Sequence changes in a nanobody against an ArsR family transcriptional regulator

The surface that the binder covered was a largely helical patch of the target, an ArsR family transcriptional regulator, in which small and greasy side chains lay among acidic and basic ones. The binder was a nanobody, which reached this patch with its three variable loops (CDR1, CDR2 and CDR3). Structures and binding effects alike were estimated by computer model; nothing was measured. Residues are numbered sequentially along each chain shown, not by an antibody scheme.

Target sequence: MMTLADRLREDRRLCIVRLTAEDADYRLNTSVLASALADLGHGVARDVVEADVAWLAEQGLVTAESLGGGKVTVVALTGRGLDVAQGRAVVPGVKRPRPGV

Starting binder sequence: QVQLQESGGGLVQAGGSLRLSCAASGRTGGVHTMGWFRQAPGKEREFVAAISRVLGRTKYVDSVKGRFTISRDNSKNTVYLEMNSLKPEDTAVYYCGAKRDFVVGGVGLEDFEYWGQGTQVTVSS

The predicted pose of the binder on its target:
């Protein structure tokens, strides 16, 4: 059984890919993501957002480029990341947009 | 629950301008996208414009691009539709819609969860 913390992390990861998919160039930095996530109820520290981005990058859902000596990361959505954001793919560790059938 | 109340409709001459307002009340903290639809007599309700509270993304139907502007005042939970260069074919009942999803791209009737009662816009020649 997943803990509440695990469920919140999975939802936050889905929000990251869906927020990035809303950008015209499929790119956002982690400063913008942190602010947008707080508006969605995920008010977490920047380092938590950076950790989620690193994890998403390991799954091939985003690419990540560090700027300013590691202070901020530019996140870009991959094709598979877009599939997840639009509900066309399921990746363990990211919340499913629809409840499981 | 979320209640939506439209205002600002009326009669205007072709080429004129009108501004619609939609105020949201109730449990609005979870509402991230609001927009406008319209229904002309004998036609199906069609999408006009939407705006997401997150990132400020907007979407418009092609027939209104450059003439209509959607905007949001988050402090008042209100969205506006500024309609310029109005044409007789813009005549319709305009409905405010809202959804909890912040993704603005899903603009079907089924994607919006809450609806206002509508406000009439009539554009005369």
């Amino acid at each position: 059984m997943m803990t509440l913390a695990d469920r919140l992390r999975e939802d936050r990861r889905l929000c990251i890919v869906r927020l990035t998919a809303e950008d015209a160039d499929y790119r956002l930095n982690t400063s913008v993501l942190a602010s947008a996530l707080a508006d969605l109820g995920h008010g977490v520290a920047r380092d938590v957002v950076e950790a989620d981005v690193a994890w998403l990058a390991e799954q091939g859902l985003v690419t990540a480029e560090s700027l300013g000596g590691g202070k901020v990361t530019v996140v870009a959505l991959t094709g598979r990341g877009l599939d997840v954001a639009q509900g066309r793919a399921v990746v363990p560790g990211v919340k499913r947009p629809r409840p499981g059938v | 629950q979320v209640q939506l109340q439209e205002s600002g409709g009326g009669l205007v001459q072709a080429g004129g301008s009108l501004r619609l307002s939609c105020a949201a009340s109730g449990r609005t903290g979870g509402v991230h996208t609001m927009g406008w639809f319209r229904q002309a007599p004998g036609k199906e309700r069609e999408f006009v414009a939407a705006i997401s509270r997150v990132l400020g993304r907007t979407k418009y139907v092609d027939s209104v691009k450059g003439r209509f502007t959607i905007s949001r005042d988050n402090s008042k939970n209100t969205v506006y539709l500024e309609m310029n260069s109005l044409k007789p074919e813009d005549t319709a009942v305009y409905y405010c819609g809202a959804k909890r999803d912040f993704v603005v791209g899903g603009v079907g009737l089924e994607d919006f969860e809450y609806w206002g009662q509508g406000t009439q816009v009539t554009v005369s020649s």

In the starting design, binder CDR2 carried V54 against target A36 and L40, L55 against target L19, and R57, whose side chain hydrogen-bonded to the backbone of target E22. In CDR3, D101 formed a salt bridge with target R18, F102 lay across target R18, L19, E22 and L40, and V103 rested on target E22. Each variant below was compared with the current lead, which at first was this design.

1. V54I + R57K + D101N changed two CDR2 positions and one in CDR3. This form of the binder was predicted to grip the target less tightly. V54 had touched target A36 and L40, R57 had bonded to E22, and D101 had paired with R18; none of the replacements had a reliably modelled position. Asparagine carries no charge, so losing the attraction to R18 may have contributed, but the three changes were not separated. The starting design remained the lead.

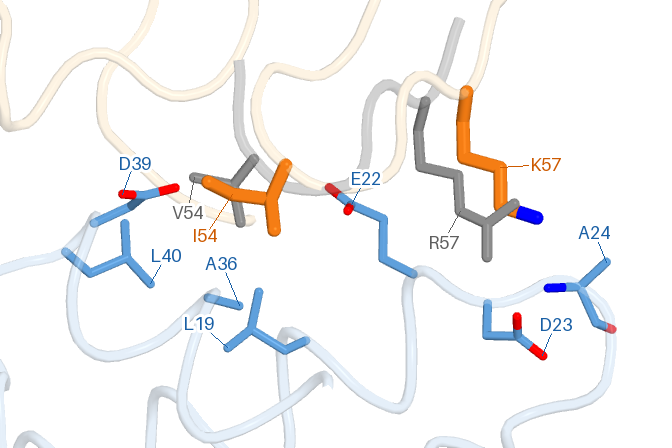
V54I and R57K near target E22, D39 and L40, with the old side chains in gray, the new ones in orange and the target's residues in blue. Each close-up shows one of several predicted models, with close polar atoms joined by dashes; the text goes by what most predictions agree on, which may be fewer bonds.

2. R57K + F102R + G105H combined one CDR2 change with two in CDR3. Introducing them gave a predicted decline in binding. F102 had covered target R18, L19, E22 and L40, while G105 had only brushed E22. The model placed none of the new side chains with confidence. Arginine at 102 would have brought a positive charge towards target R18, a plausible source of repulsion, though any of the three could have been responsible. The lead was unchanged.

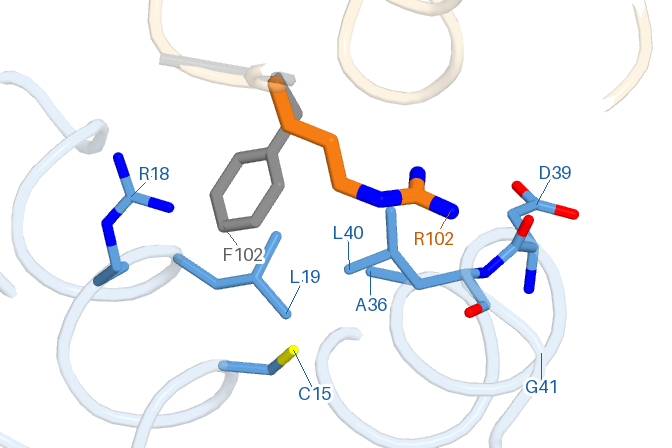
F102R laid onto the earlier design's pose, near target R18, L19 and L40.

3. V103S replaced a greasy CDR3 side chain with a small polar one. With it in place, binding to the target was predicted to be stronger than for the current lead. V103 had rested against target E22; S103 hydrogen-bonded to that same residue. Serine probably suited the acidic side chain better than valine, which can offer it no hydrogen bond. V103S was carried forward.

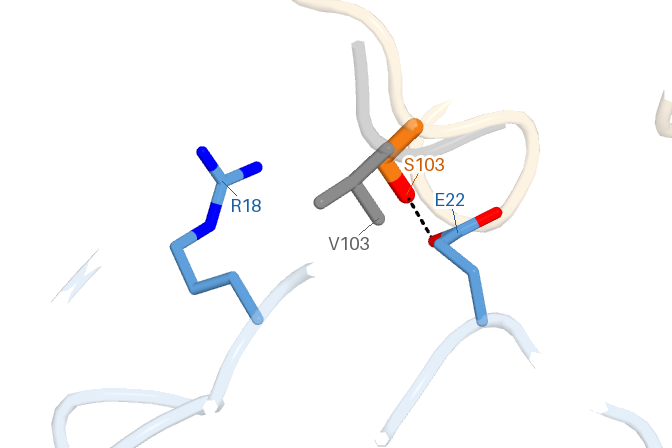
V103S beside target R18 and E22.

4. F102L exchanged the CDR3 aromatic ring for a smaller greasy side chain. This form was predicted to grip the target far less tightly. F102 had spanned target R18, L19, E22 and L40, and the contacts of L102 could not be modelled reliably. Since leucine is also greasy, the likelier loss was the breadth of the ring. F102 was kept.

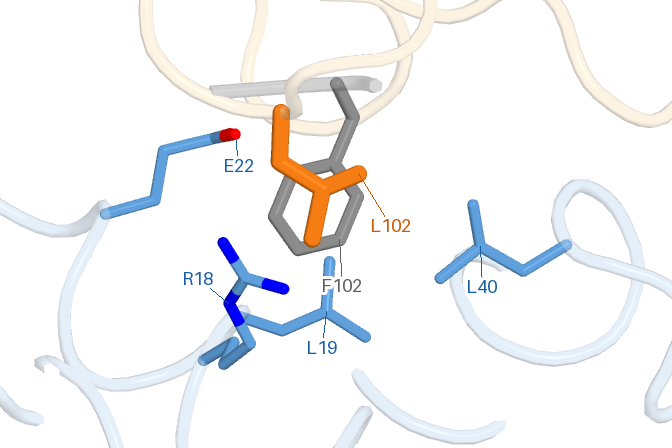
F102L near target R18, L19, E22 and L40.

5. G29F gave CDR1 a large aromatic side chain where there had been none. Introducing it brought a predicted improvement in binding. G29 had made no steady contact, whereas F29 lay against target V101. The binder also shifted: S52 now hydrogen-bonded to target E22 and V54 reached L19, while D101 lost its salt bridge with R18. New greasy contact at V101 probably helped, but its share cannot be separated from that of the shift. G29F joined V103S in the lead.

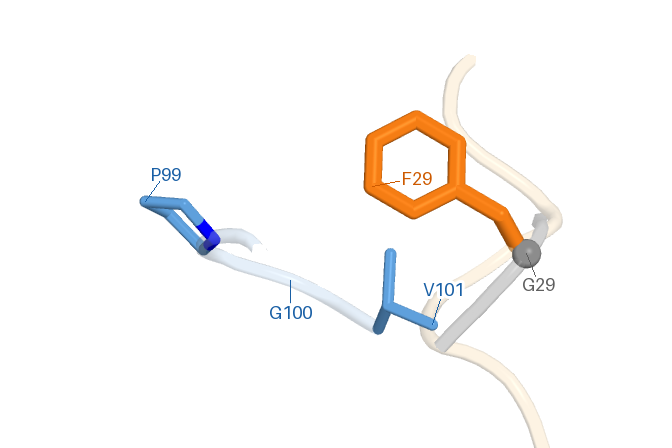
G29F near target P99, G100 and V101, with the old binder laid onto the new pose.

6. G105M put a long, flexible side chain on a CDR3 glycine. With it in place, binding was predicted to be much weaker than for the current lead. G105 had made only marginal contact with target A24, and M105 had no dependable placement. The added bulk may have crowded the loop, but the contacts do not account for so large a drop. G105 stayed.

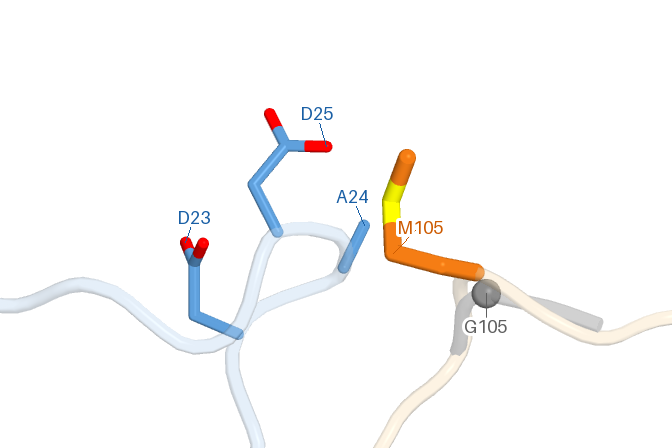
G105M laid onto the earlier design's pose, near target D23, A24 and D25.

7. R57P replaced a charged CDR2 side chain with proline. This form was predicted to grip the target far less tightly. In the current lead, R57 formed a salt bridge with target D23. Proline has no charge with which to replace that pairing, which probably explains at least part of the loss; its own contacts were not resolved. R57 was retained.

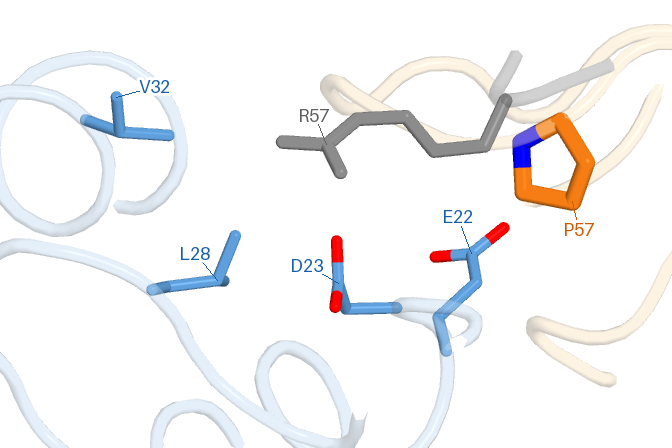
R57P near target E22, D23, L28 and V32.

8. S52M put a longer, greasy side chain in CDR2. Introducing it gave a large predicted decline in binding. S52 had both touched target E22 and hydrogen-bonded to it, and no trustworthy position emerged for M52. Methionine is a poor substitute for serine's hydroxyl beside an acid, so the lost hydrogen bond is a reasonable explanation. S52 was kept.

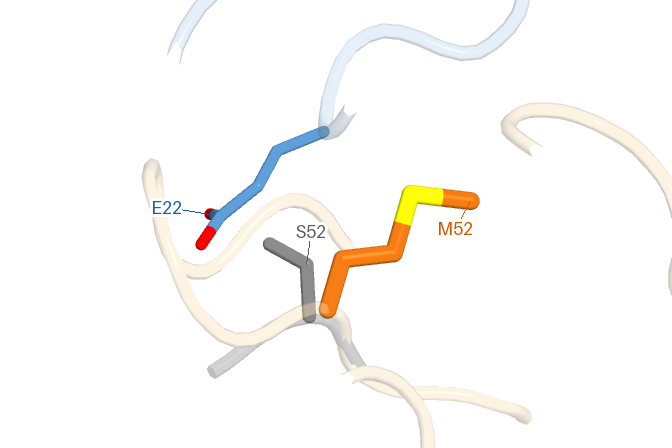
S52M laid onto the earlier design's pose, beside target E22.

9. F102Y kept the CDR3 ring but added a hydroxyl group. With it in place, binding was predicted to be much weaker than for the current lead. Since the shift in pose, F102 had lain against target R18, A21, E22, A85 and Q86. How Y102 sat there was left uncertain. The extra polar group may have fitted poorly near the alanines, though the contacts alone do not show this. F102 stayed.

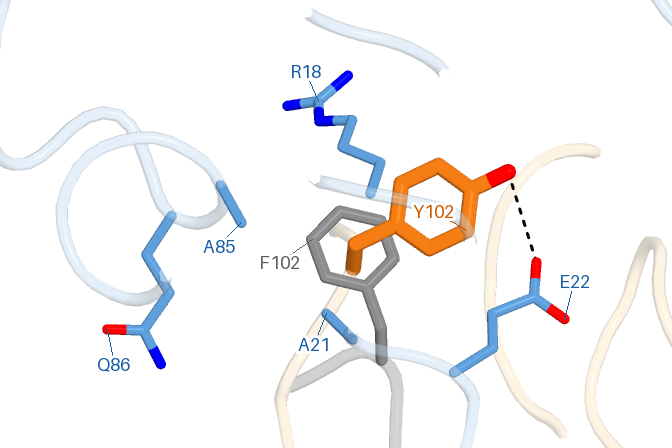
F102Y near target R18, A21, E22, A85 and Q86.

10. V104S made the neighbouring CDR3 position polar, as V103S had done one residue earlier. This form was predicted to grip the target far less tightly. V104 had made only slight contact with target E22 and A24, and S104 could not be placed securely. Serine gives up valine's greasy surface, but such slight contacts do not explain the size of the loss. V104 was retained.

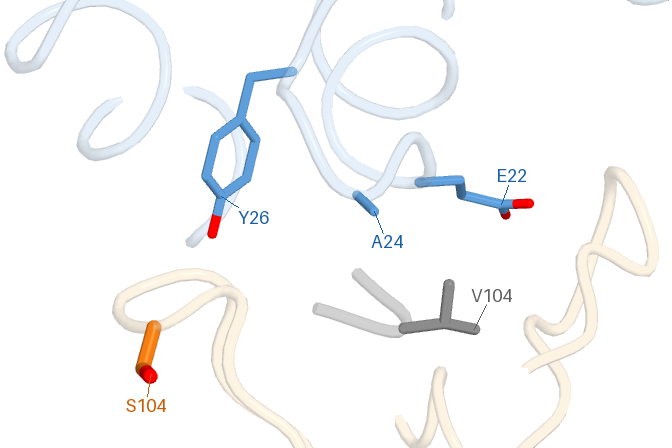
V104S laid onto the earlier design's pose, near target E22, A24 and Y26.

11. F102V tried a short, branched greasy side chain in CDR3. Introducing it gave a large predicted decline in binding. F102 had touched target R18, A21, E22, A85 and Q86; the model was unsure what V102 touched. Valine is much smaller than phenylalanine and probably covered less of this surface. The lead did not change.

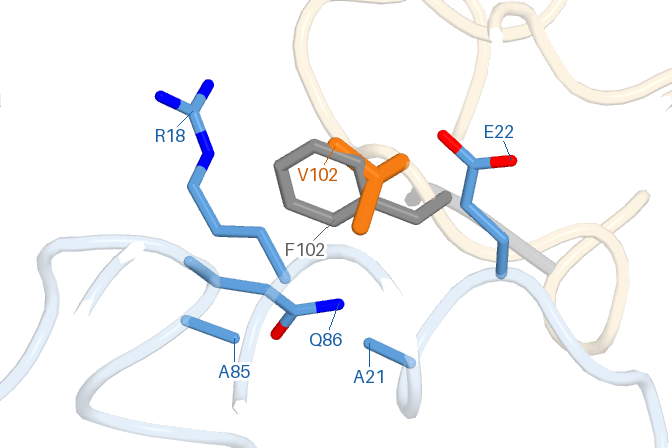
F102V near target R18, A21, E22, A85 and Q86.

12. F102Q placed a polar, uncharged side chain at the same position. With it in place, binding was predicted to be much weaker than for the current lead. The phenylalanine contacts at stake were again those with target R18, A21, E22, A85 and Q86, and Q102 had no clear pose. Glutamine probably gave up greasy contact with the two alanines. F102 remained.

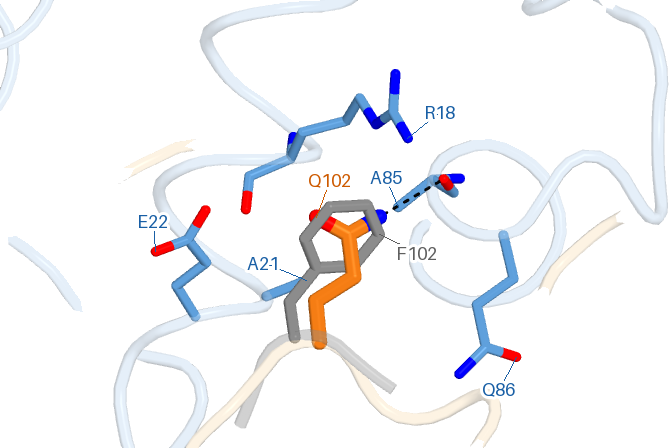
F102Q near target R18, A21, E22, A85 and Q86.

13. T33V + V54T + F102L changed one position in each variable loop. This form was predicted to grip the target more tightly. Position 33 made no steady contact before or after. T54 kept V54's contacts with target L19 and L40 and its backbone hydrogen bond to E22, and added a side-chain hydrogen bond to E22. L102 kept R18, A21 and A85 but gave up E22 and Q86. The added bond at T54 may have helped, yet the changes were not separated, and F102L alone had done badly in an earlier lead. All three were carried forward.

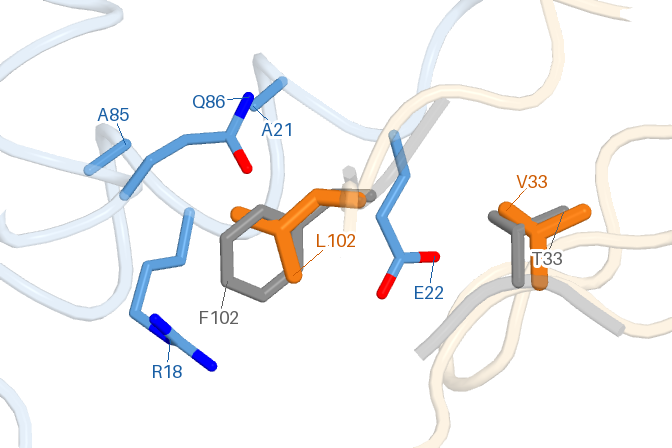
F102L and T33V, with target R18, A21, E22, A85 and Q86.

14. F29Y + T54I + G105V altered all three loops of the new lead. Introducing them gave a large predicted decline in binding. F29 had lain against target G100 and V101, T54 had bonded to E22, and G105 had grazed A24. None of the new side chains had a settled position. Isoleucine cannot make threonine's side-chain hydrogen bond, one possible cause among three changes. The lead stood.

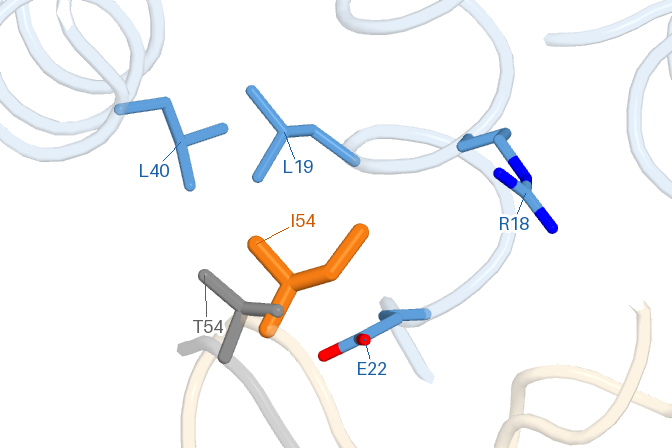
T54I near target R18, L19, E22 and L40.

15. G105Y put a large aromatic side chain on the CDR3 glycine. With it in place, binding was predicted to be much weaker than for the current lead. G105 had made only passing contact with target A24, and Y105 was not confidently positioned. Crowding is again a reasonable guess, but the contacts do not establish it. G105 was kept.

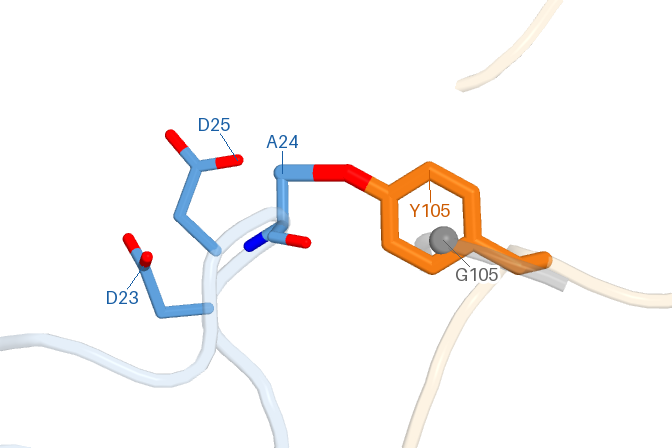
G105Y near target D23, A24 and D25.

16. S52T added one methyl group to the CDR2 serine and kept its hydroxyl. This form was predicted to grip the target less tightly. T52 still touched target E22 and hydrogen-bonded to it, so the loss seemed to arise elsewhere: F29 no longer met V101, V104 lost its backbone bond with E22, and binder R53 came close to the like-charged R18. The extra bulk may have disturbed the fit. S52 stayed.

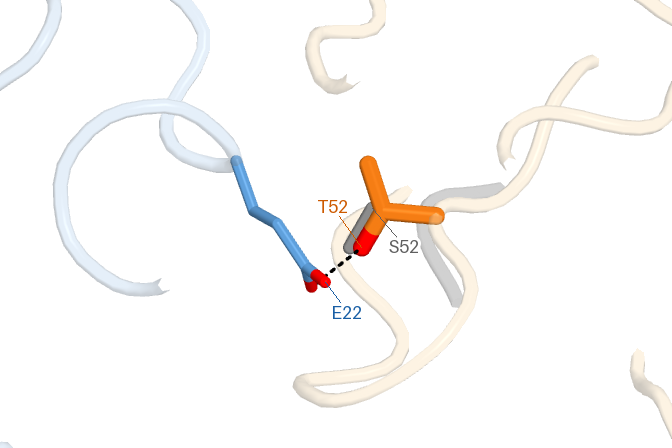
S52T beside target E22.

17. L102W replaced the CDR3 leucine with the largest aromatic side chain. Introducing it gave a large predicted decline in binding. L102 had touched target R18, A21 and A85; W102 touched R18, A21 and E22. D101 gained a hydrogen bond to Q86, but V104 lost its backbone bond with E22. Tryptophan's size may have pushed the loop out of place. L102 was retained.

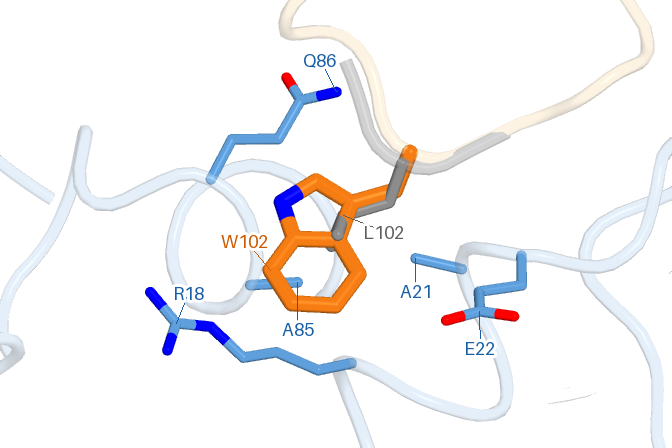
L102W near target R18, A21, E22, A85 and Q86.

The best design overall was therefore the lead from the thirteenth variant, carrying G29F, T33V, V54T, F102L and V103S. It was predicted to bind far better than the starting design, with moderate confidence in its modelled interface.

Final binder sequence: QVQLQESGGGLVQAGGSLRLSCAASGRTFGVHVMGWFRQAPGKEREFVAAISRTLGRTKYVDSVKGRFTISRDNSKNTVYLEMNSLKPEDTAVYYCGAKRDLSVGGVGLEDFEYWGQGTQVTVSS

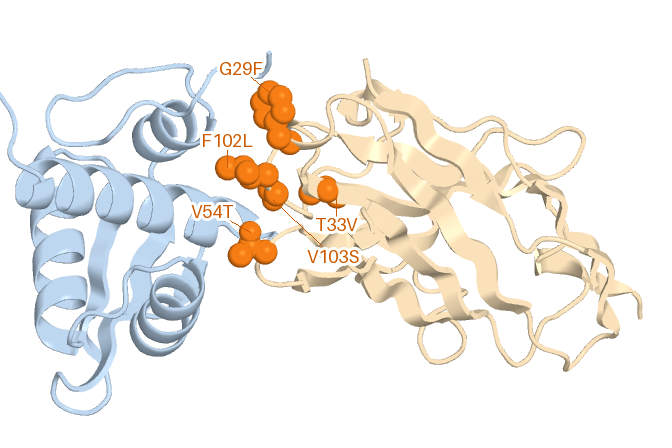
The whole final complex, with the target in pale blue, the binder in pale orange and the side chains that differ from the start as orange spheres.

What this target wants from a binder, as far as the predictions go, is polar contact around E22 and D23 with greasy contact on either side. They favor small hydroxyl side chains facing E22: serine at 52, where both methionine and threonine did worse, and serine at 103. Threonine at 54 fits the same pattern, though it was tested only alongside other changes. Arginine at 57 suits acidic D23, and proline there was costly. Phenylalanine at 29 serves the greasy contact at V101.

Position 102 needs a greasy side chain matched to its surroundings. Phenylalanine served the earlier leads and leucine the last, but leucine succeeded only in company. Tyrosine, valine, glutamine and tryptophan all did much worse in the leads where they were tried. The predictions also favor leaving valine at 104 and glycine at 105, where every side chain tried, alone or in company, accompanied a decline. What to avoid, then, is bulk at 52 and 105, loss of the positive charge at 57, and the assumption that a change at 102 will behave the same way in a different lead.